Scientist: A tyrosine at the end of a helix, just before a short greasy loop, marks the site on our target, a Burkholderia RNA-binding protein. The binder is a nanobody, numbered sequentially rather than by an antibody scheme.

Target: MSDQTMPGVPGMVSIGRNTAMRLMIGNLPPDTSDEDLREFVNKYMPVEFASITHIDVEGEHPSVLLEVCGAEHVLLAEMQRRFHHLYWKGCELTAHVMLFSE

Starting binder: EVQLVESGGGVVQPGGSLRLSCVASRIDVSRYAMAWYRQTPGNQRDWLATIAFDDSTSYADSVKGRFTVSRDNAKNTVYLQMNSLRPEDTALYYCRDGLEGYWGQGTLVTVSS

Modelled complex:
């Protein structure tokens, strides 16, 4: 299995055979809290987060990397499909399933 | 706070069917996504199916084609119709709400020959 580093995601590691999957949501409003994010995501897909990692928090377009409990690829793919290009609080979000080595 | 009560579990033979119910309080199931999960001992809860606020549905690969999620807004109830049950479907089944993210107490499904 070849390894990859995803551009623009600090701390992202190469892809492995038993790679953990996470969802990156980008172009968030600059003051998005964890509670706001949980409430928003749960309205579309009732999930429990194992972790929320904030990226570029000081920028005008912060991102988060979400780890979802009990997730499999189909769940994350559906979340990506639903959130990518969705308008929320005046921002057009990006969403991408990311592969990380664990 | 939201309260969810699952029911409809039981013992069935392989190939059998069950319909699970999730009766909700203090949430309008027509306005929020609702999901089904299941859990075996020593493992995390696995996602199975979601019915979104707009009635669109999605399913885990392991149950697609066999399980159907639906809701009855007049009864404020979400259903999981489970067909073609297999021994590996034996688990404690939970619903989860899309407003506060609560879980019910679960309903046990046992599929045994």
């Amino acid at each position: 299995m070849s390894d990859q580093t995803m551009p623009g995601v600090p701390g992202m590691v190469s892809i492995g055979r038993n790679t953990a999957m996470r969802l990156m949501i980008g172009n968030l409003p600059p003051d998005t809290s964890d509670e706001d994010l949980r409430e928003f995501v749960n309205k579309y897909m009732p999930v429990e987060f194992a972790s929320i990692t904030h990226i570029d928090v000081e920028g005008e377009h912060p991102s988060v990397l979400l780890e979802v409990c009990g997730a499999e690829h189909v769940l994350l793919a559906e979340m990506q499909r639903r959130f990518h290009h969705l308008y929320w609080k005046g921002c057009e979000l990006t969403a991408h399933v990311m592969l990380f080595s664990e | 706070e939201v309260q969810l009560v699952e029911s409809g579990g039981g013992v069935v033979q392989p190939g059998g069917s069950l319909r699970l119910s999730c009766v909700a309080s203090r949430i309008d199931v027509s306005r929020y996504a609702m999901a089904w999960y299941r859990q075996t001992p020593g493992n995390q809860r696995d996602w199975l199916a979601t019915i979104a606020f707009d009635d669109s549905t999605s399913y885990a690969d392991s149950v697609k084609g066999r399980f159907t999620v639906s809701r009855d807004n007049a009864k404020n109830t979400v259903y999981l119709q489970m067909n073609s049950l297999r021994p590996e479907d034996t688990a404690l089944y939970y619903c989860r709400d899309g407003l506060e993210g609560y879980w019910g107490q679960g309903t046990l499904v046992t599929v045994s020959s």

Colleague: That tyrosine is target Y44. Every structure and binding outcome here is computed, not measured.

Scientist: The first round changes the binder's A to I at position 33, F to Y at 53, S to D at 56 and D to K at 97. A33 and F53 rest on target Y44, S56 hydrogen-bonds to target R82, and D97 grazes target P46. Is binding retained, exceeded or reduced?

Colleague: Predicted binding falls far short, with no reliable pose. No single substitution can be blamed.

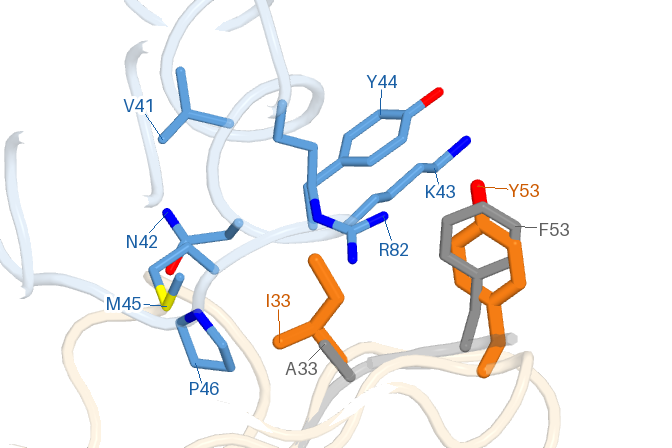
A to I at 33 and F to Y at 53, overlaid near Y44 and P46, with old side chains gray, new ones orange and target residues blue. The close-ups each come from a single predicted structure, whose polar contacts are dashed; the description keeps to bonds found in a majority of the models.

Scientist: Does G to P at position 98 make it stickier? The glycine's backbone hydrogen-bonds to that of target K43.

Colleague: No, far less sticky in the prediction, and the pose is uncertain. Proline lacks an amide hydrogen and stiffens the loop, either of which could hurt.

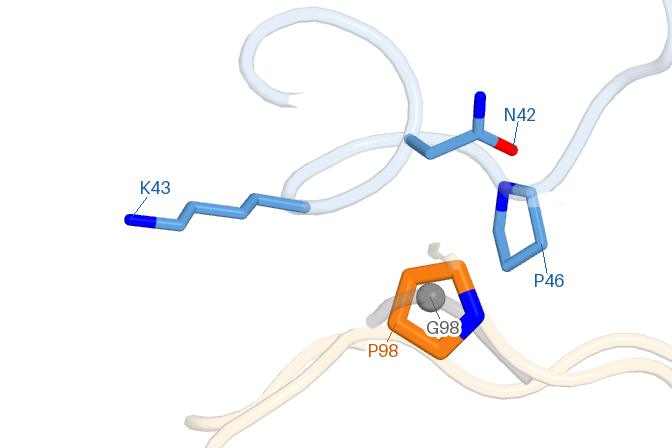
G to P at 98, overlaid near target N42, K43 and P46.

Scientist: Is G to Y at position 98, replacing that same partner of target K43, a downgrade?

Colleague: Yes, a large predicted downgrade, without a dependable pose. Tyrosine keeps the amide hydrogen, so room or flexibility may be what matters.

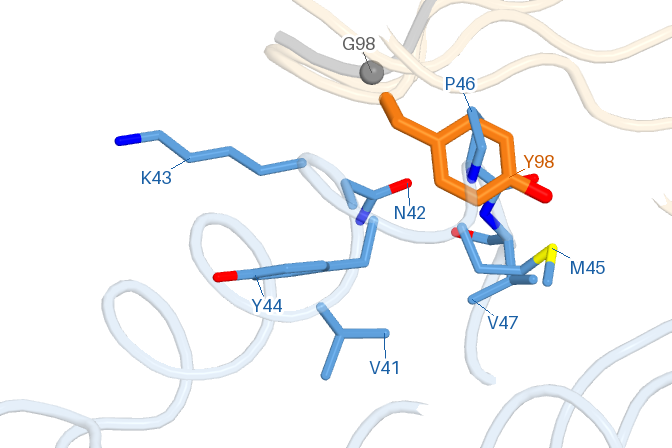
G to Y at 98, overlaid near target N42, K43 and P46.

Scientist: Take A to V at position 33, A to S at 52, D to S at 54 and D to K at 97. A33 sits on target Y44 and P46, D54 salt-bridges target R82, and the others make glancing contact. Does affinity improve?

Colleague: No, predicted affinity drops sharply, and no pose is convincing. Crowding at 33 or the missing acid at 54 could contribute.

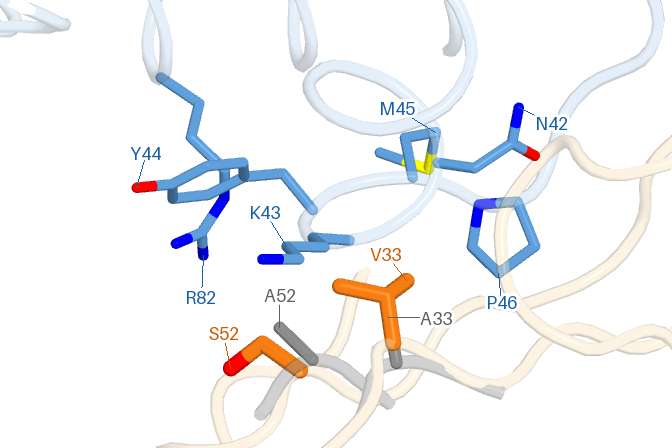
A to V at 33 and A to S at 52, overlaid near target Y44, P46 and R82.

Scientist: How does Y to F at position 59 with G to T at 98 compare? Y59 brushes target V74, and G98 bonds to target K43.

Colleague: It falls short in the prediction, with no settled pose. Given the previous rounds, I suspect the threonine, though it isn't isolated.

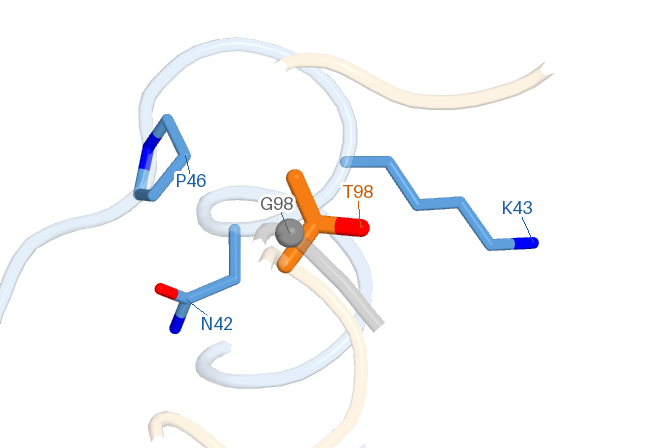
G to T at 98, overlaid near target N42, K43 and P46.

Scientist: Is it stickier with A to Y at position 52 and D to W at 54? The alanine skims target Y44 and R82, and the aspartate pairs with that arginine.

Colleague: No, it is predicted to be much less sticky, and cannot be placed reliably. The rings may crowd the site, and the charge pair is removed.

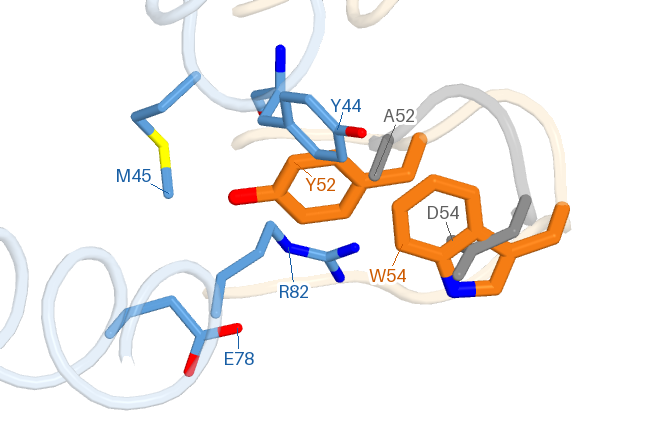
A to Y at 52 and D to W at 54, overlaid near target Y44 and R82.

Scientist: Consider A to L at position 52, D to W at 54, R to F at 96 and G to D at 98. R96 lies along target P46 to E48, and the others face target Y44, R82 and K43. A downgrade?

Colleague: Yes, a severe one as modelled, with no trustworthy pose. Too much changes to assign a cause.

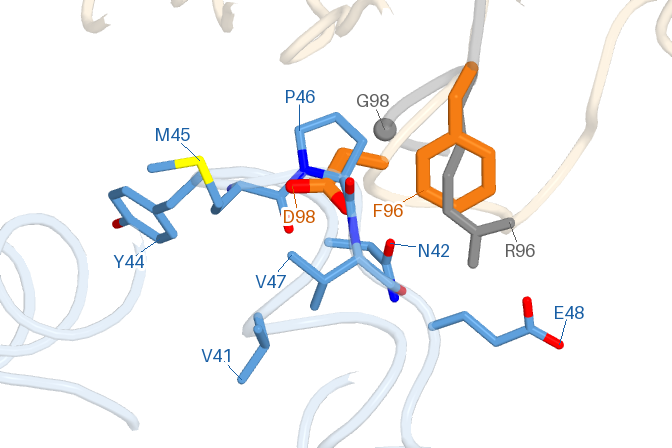
R to F at 96 and G to D at 98, overlaid near target N42, P46 and E48.

Scientist: Does R to E at position 31 improve affinity? The arginine has no lasting target contact.

Colleague: Yes, predicted affinity improves, and this becomes the working design. The glutamate has no lasting contact either, though binder W47 now reaches target E78. The charge reversal may act indirectly, but the contacts don't explain the gain.

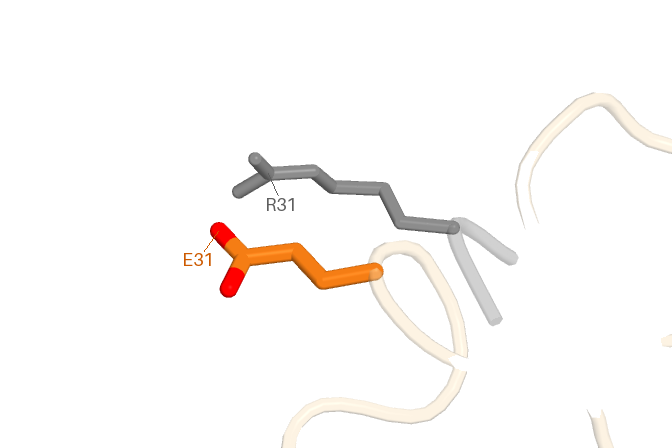
R to E at 31, with no target residue close enough to draw.

Scientist: In this design, binder A52 rests on target Y44. Does A to S at position 52 retain binding?

Colleague: It falls far short in the prediction. Serine hydrogen-bonds to the target's Y44 backbone and R82, and binder D54 gains a salt bridge to R82. But binder F53 loses its backbone bond to target K43, and binder S58 leaves target E78. The new bonds seem to cost the loop its fit.

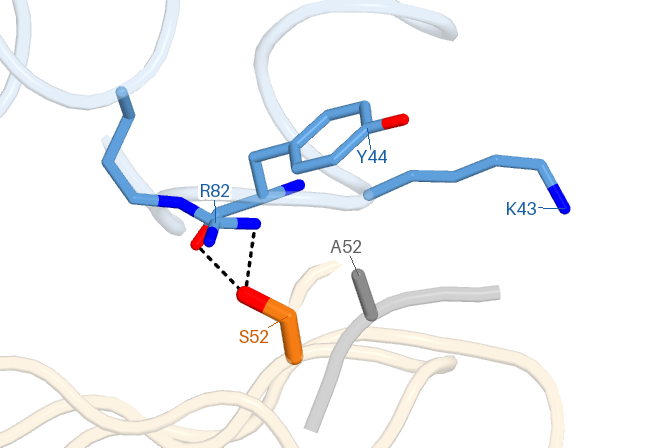
A to S at 52 beside target K43, Y44 and R82.

Scientist: Is it stickier with F to L at position 53 and S to T at 58? F53 covers target K43 and Y44, and S58 hydrogen-bonds to target E78 and R82.

Colleague: No, less sticky as computed. The pose shifts, and both new residues still touch the target but without their predecessors' hydrogen bonds. Branched side chains may fit these spots less well.

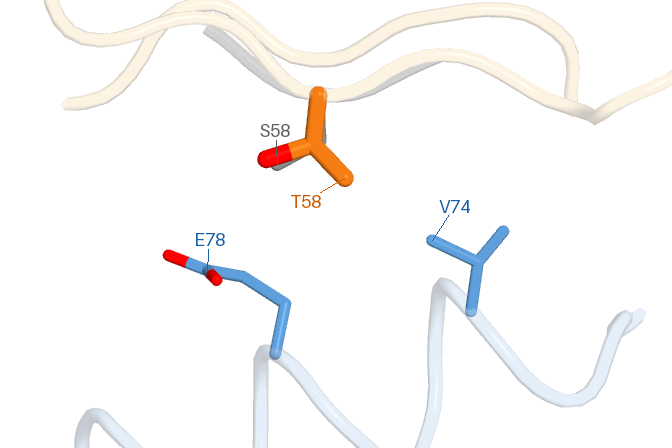
S to T at 58 near target V74 and E78, with the old binder overlaid on the new pose.

Scientist: Take A to Y at position 52, T to G at 57, D to N at 97 and G to I at 98. A52 leans on target Y44, while the rest graze target R82, P46 or N42. Is that a downgrade?

Colleague: Yes, a large predicted one, with the pose unresolved. Bulk at 52 and 98 is again a plausible cause.

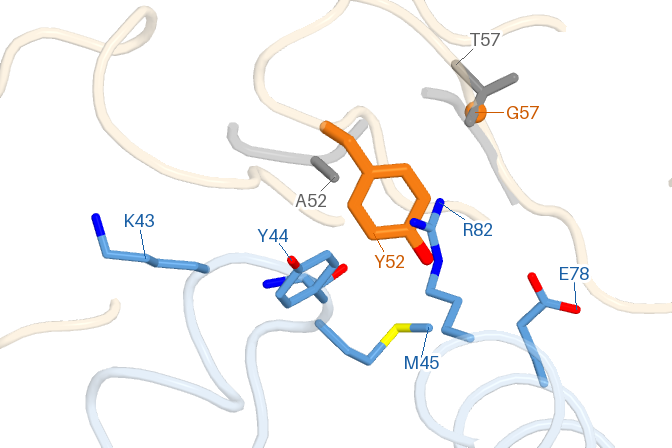
A to Y at 52 and T to G at 57, overlaid near target Y44 and R82.

Scientist: Does S to I at position 58, replacing the hydrogen-bond partner of target E78 and R82, improve affinity?

Colleague: No, predicted affinity drops. Isoleucine lies against target M45 and E78 but cannot make those bonds, and binder A52 comes off target Y44. A small side chain probably suits this charged patch better.

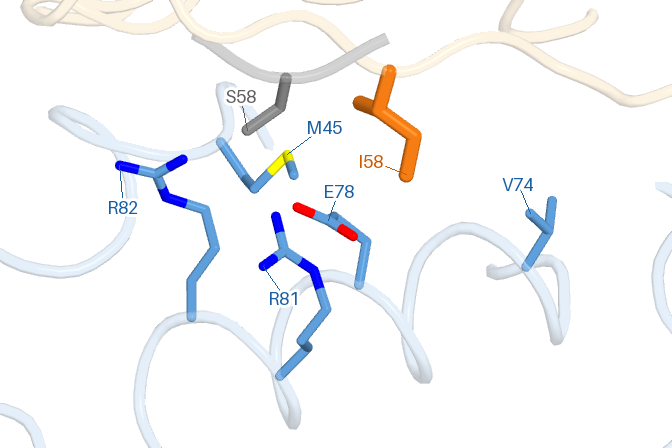
S to I at 58 near target M45, E78 and R82.

Scientist: Where does F to T at position 53 leave binding? The ring lies over target K43 and Y44.

Colleague: Far short of the working design in the prediction, with no credible pose. Threonine probably covers too little of that surface.

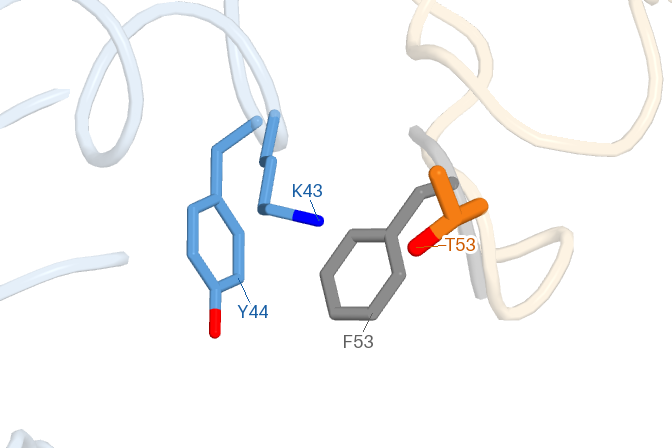
F to T at 53, overlaid near target K43 and Y44.

Scientist: Is it stickier with S to G at position 56 and Y to F at 59? S56 hydrogen-bonds to target R82, and Y59 has no persistent contact.

Colleague: Yes, stickier as modelled, so both are carried forward. The new residues only skim the target, but binder A33 gains a backbone bond to target N42, and binder D54 salt-bridges target R82 as binder S58 releases it. The loop may settle better, though neither substitution can be credited alone.

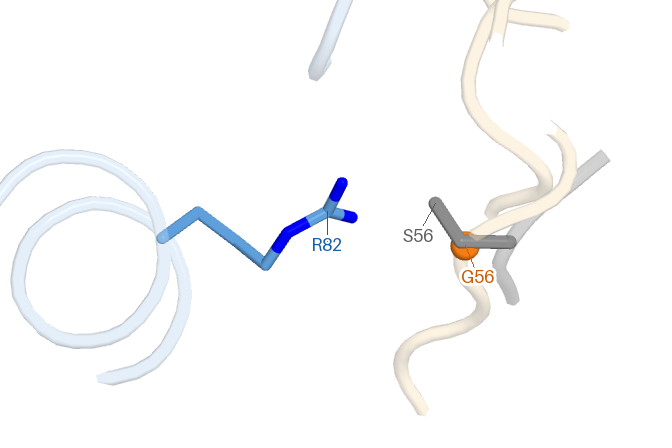
S to G at 56 beside target R82.

Scientist: Is A to S at position 52 with F to P at 53 a downgrade? Both old residues touch target Y44, and F53's backbone bonds to target K43.

Colleague: Yes, a steep predicted downgrade. Serine only grazes target R82, proline makes no stable contact, and binder A33 loses target N42 and M45. The cover over the tyrosine is gone, which likely matters.

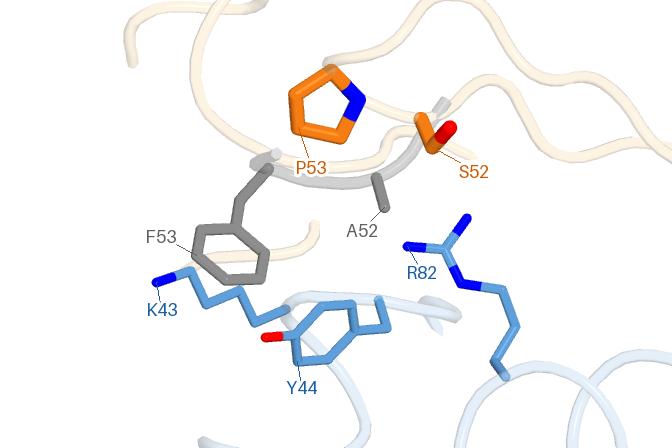
A to S at 52 and F to P at 53 near target K43, Y44 and R82.

Scientist: Take S to R at position 30, F to H at 53, G to W at 56 and E to R at 100. F53 holds target K43 and Y44, G56 brushes target R82, and the others have no regular contact. Does affinity improve?

Colleague: Yes, predicted affinity improves, and all four join the working design. Histidine keeps the phenylalanine's contacts, tryptophan spreads over target M45, E78 and R82, and neither arginine engages. A broad ring suits methionine and long charged side chains, so tryptophan is a plausible, unproven source of the gain.

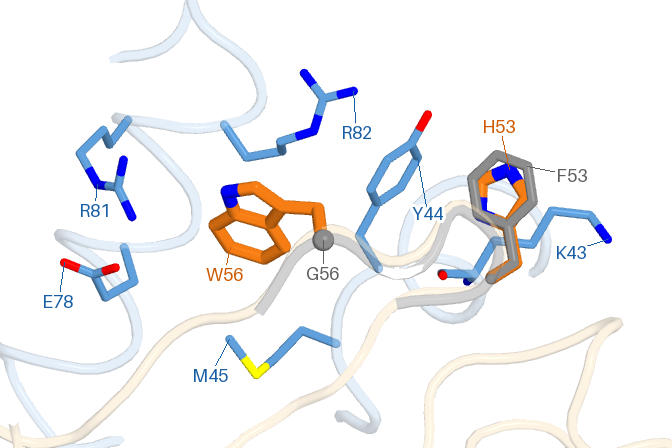
F to H at 53 and G to W at 56 near target Y44, M45, E78 and R82.

Scientist: Does G to S at position 98 retain binding? The glycine now just brushes target N42 and P46.

Colleague: Predicted binding falls short. Serine presses against both and bonds to the N42 backbone, but binder A33 loses target P46. Even a small side chain seems to disturb the fit.

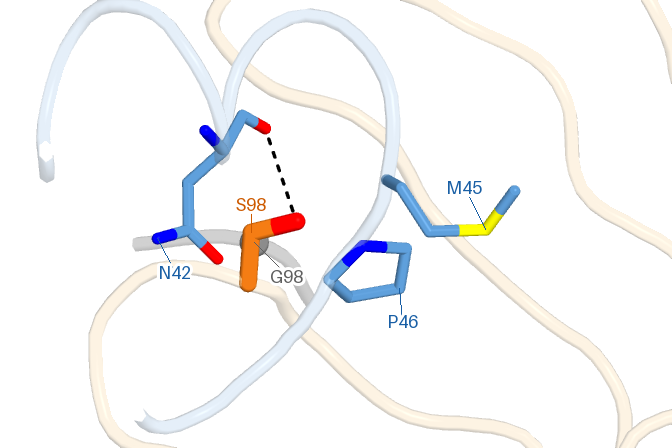
G to S at 98 beside target N42, M45 and P46.

Scientist: Is it stickier with H to P at position 53 and S to T at 58? H53 holds target K43 and Y44, and S58 touches target E78.

Colleague: No, far less sticky in the prediction. Threonine keeps that contact, but proline hardly reaches the target and lacks the backbone bond to K43. Losing the flat ring and that bond is the likelier cause.

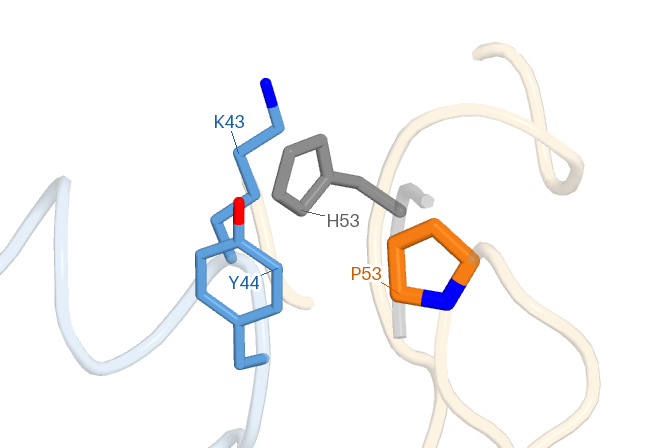
H to P at 53 beside target K43 and Y44.

Scientist: Consider A to G at position 35, A to S at 52, D to Y at 54 and R to K at 96. A35 and R96 contact target P46, A52 meets target Y44, and D54 pairs with target R82. A downgrade?

Colleague: Yes, a large one as computed, with no reliable pose. Several contacts are disturbed together, so the cause is unclear.

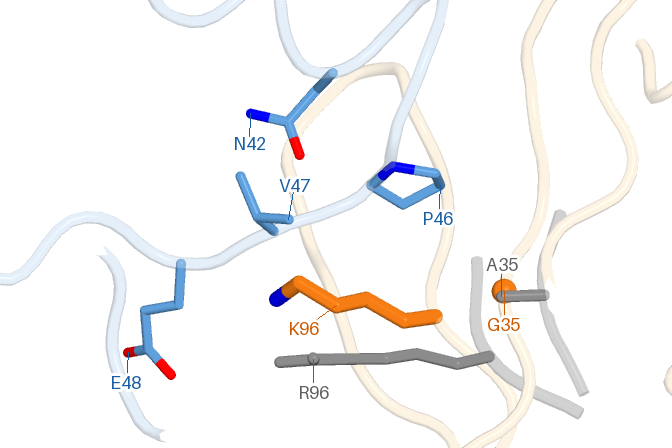
R to K at 96 and A to G at 35, overlaid near target P46 and V47.

Scientist: Which design is best overall?

Colleague: The one carrying R30, E31, H53, W56, F59 and R100. It is predicted to bind far better than the start, with a confidently modelled interface.

Final binder: EVQLVESGGGVVQPGGSLRLSCVASRIDVREYAMAWYRQTPGNQRDWLATIAHDDWTSFADSVKGRFTVSRDNAKNTVYLQMNSLRPEDTALYYCRDGLRGYWGQGTLVTVSS

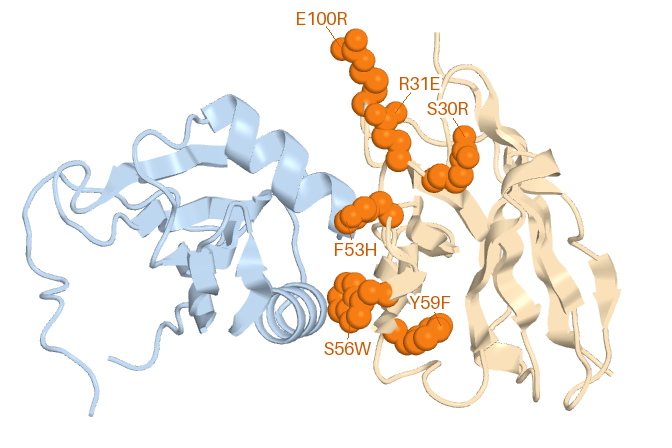
The final complex, with the target pale blue, the binder pale orange and side chains that differ from the start as orange spheres.

Scientist: What does this target want from a binder?

Colleague: The predictions favor a close fit around target N42 to P46, with backbone bonds from binder positions 31, 33 and 53. They favor alanines at 33, 35 and 52, glycine at 98, and a flat ring at 53 over target K43 and Y44, with R96 against target P46. On the neighboring helix, binder W47 covers target V74, L75 and E78, W56 spans target M45, E78 and R82, a small serine suits 58, and an acid at 54 pairs with target R82. The preferences at 33, 35, 54, 56 and 96 rest on combined substitutions, and 47 is untested.

The predictions argue against any side chain at 98, a hydroxyl or bulk at 52, proline or a branched residue at 53, and branching at 58. Here, an extra hydrogen bond seems worth little if it displaces existing packing.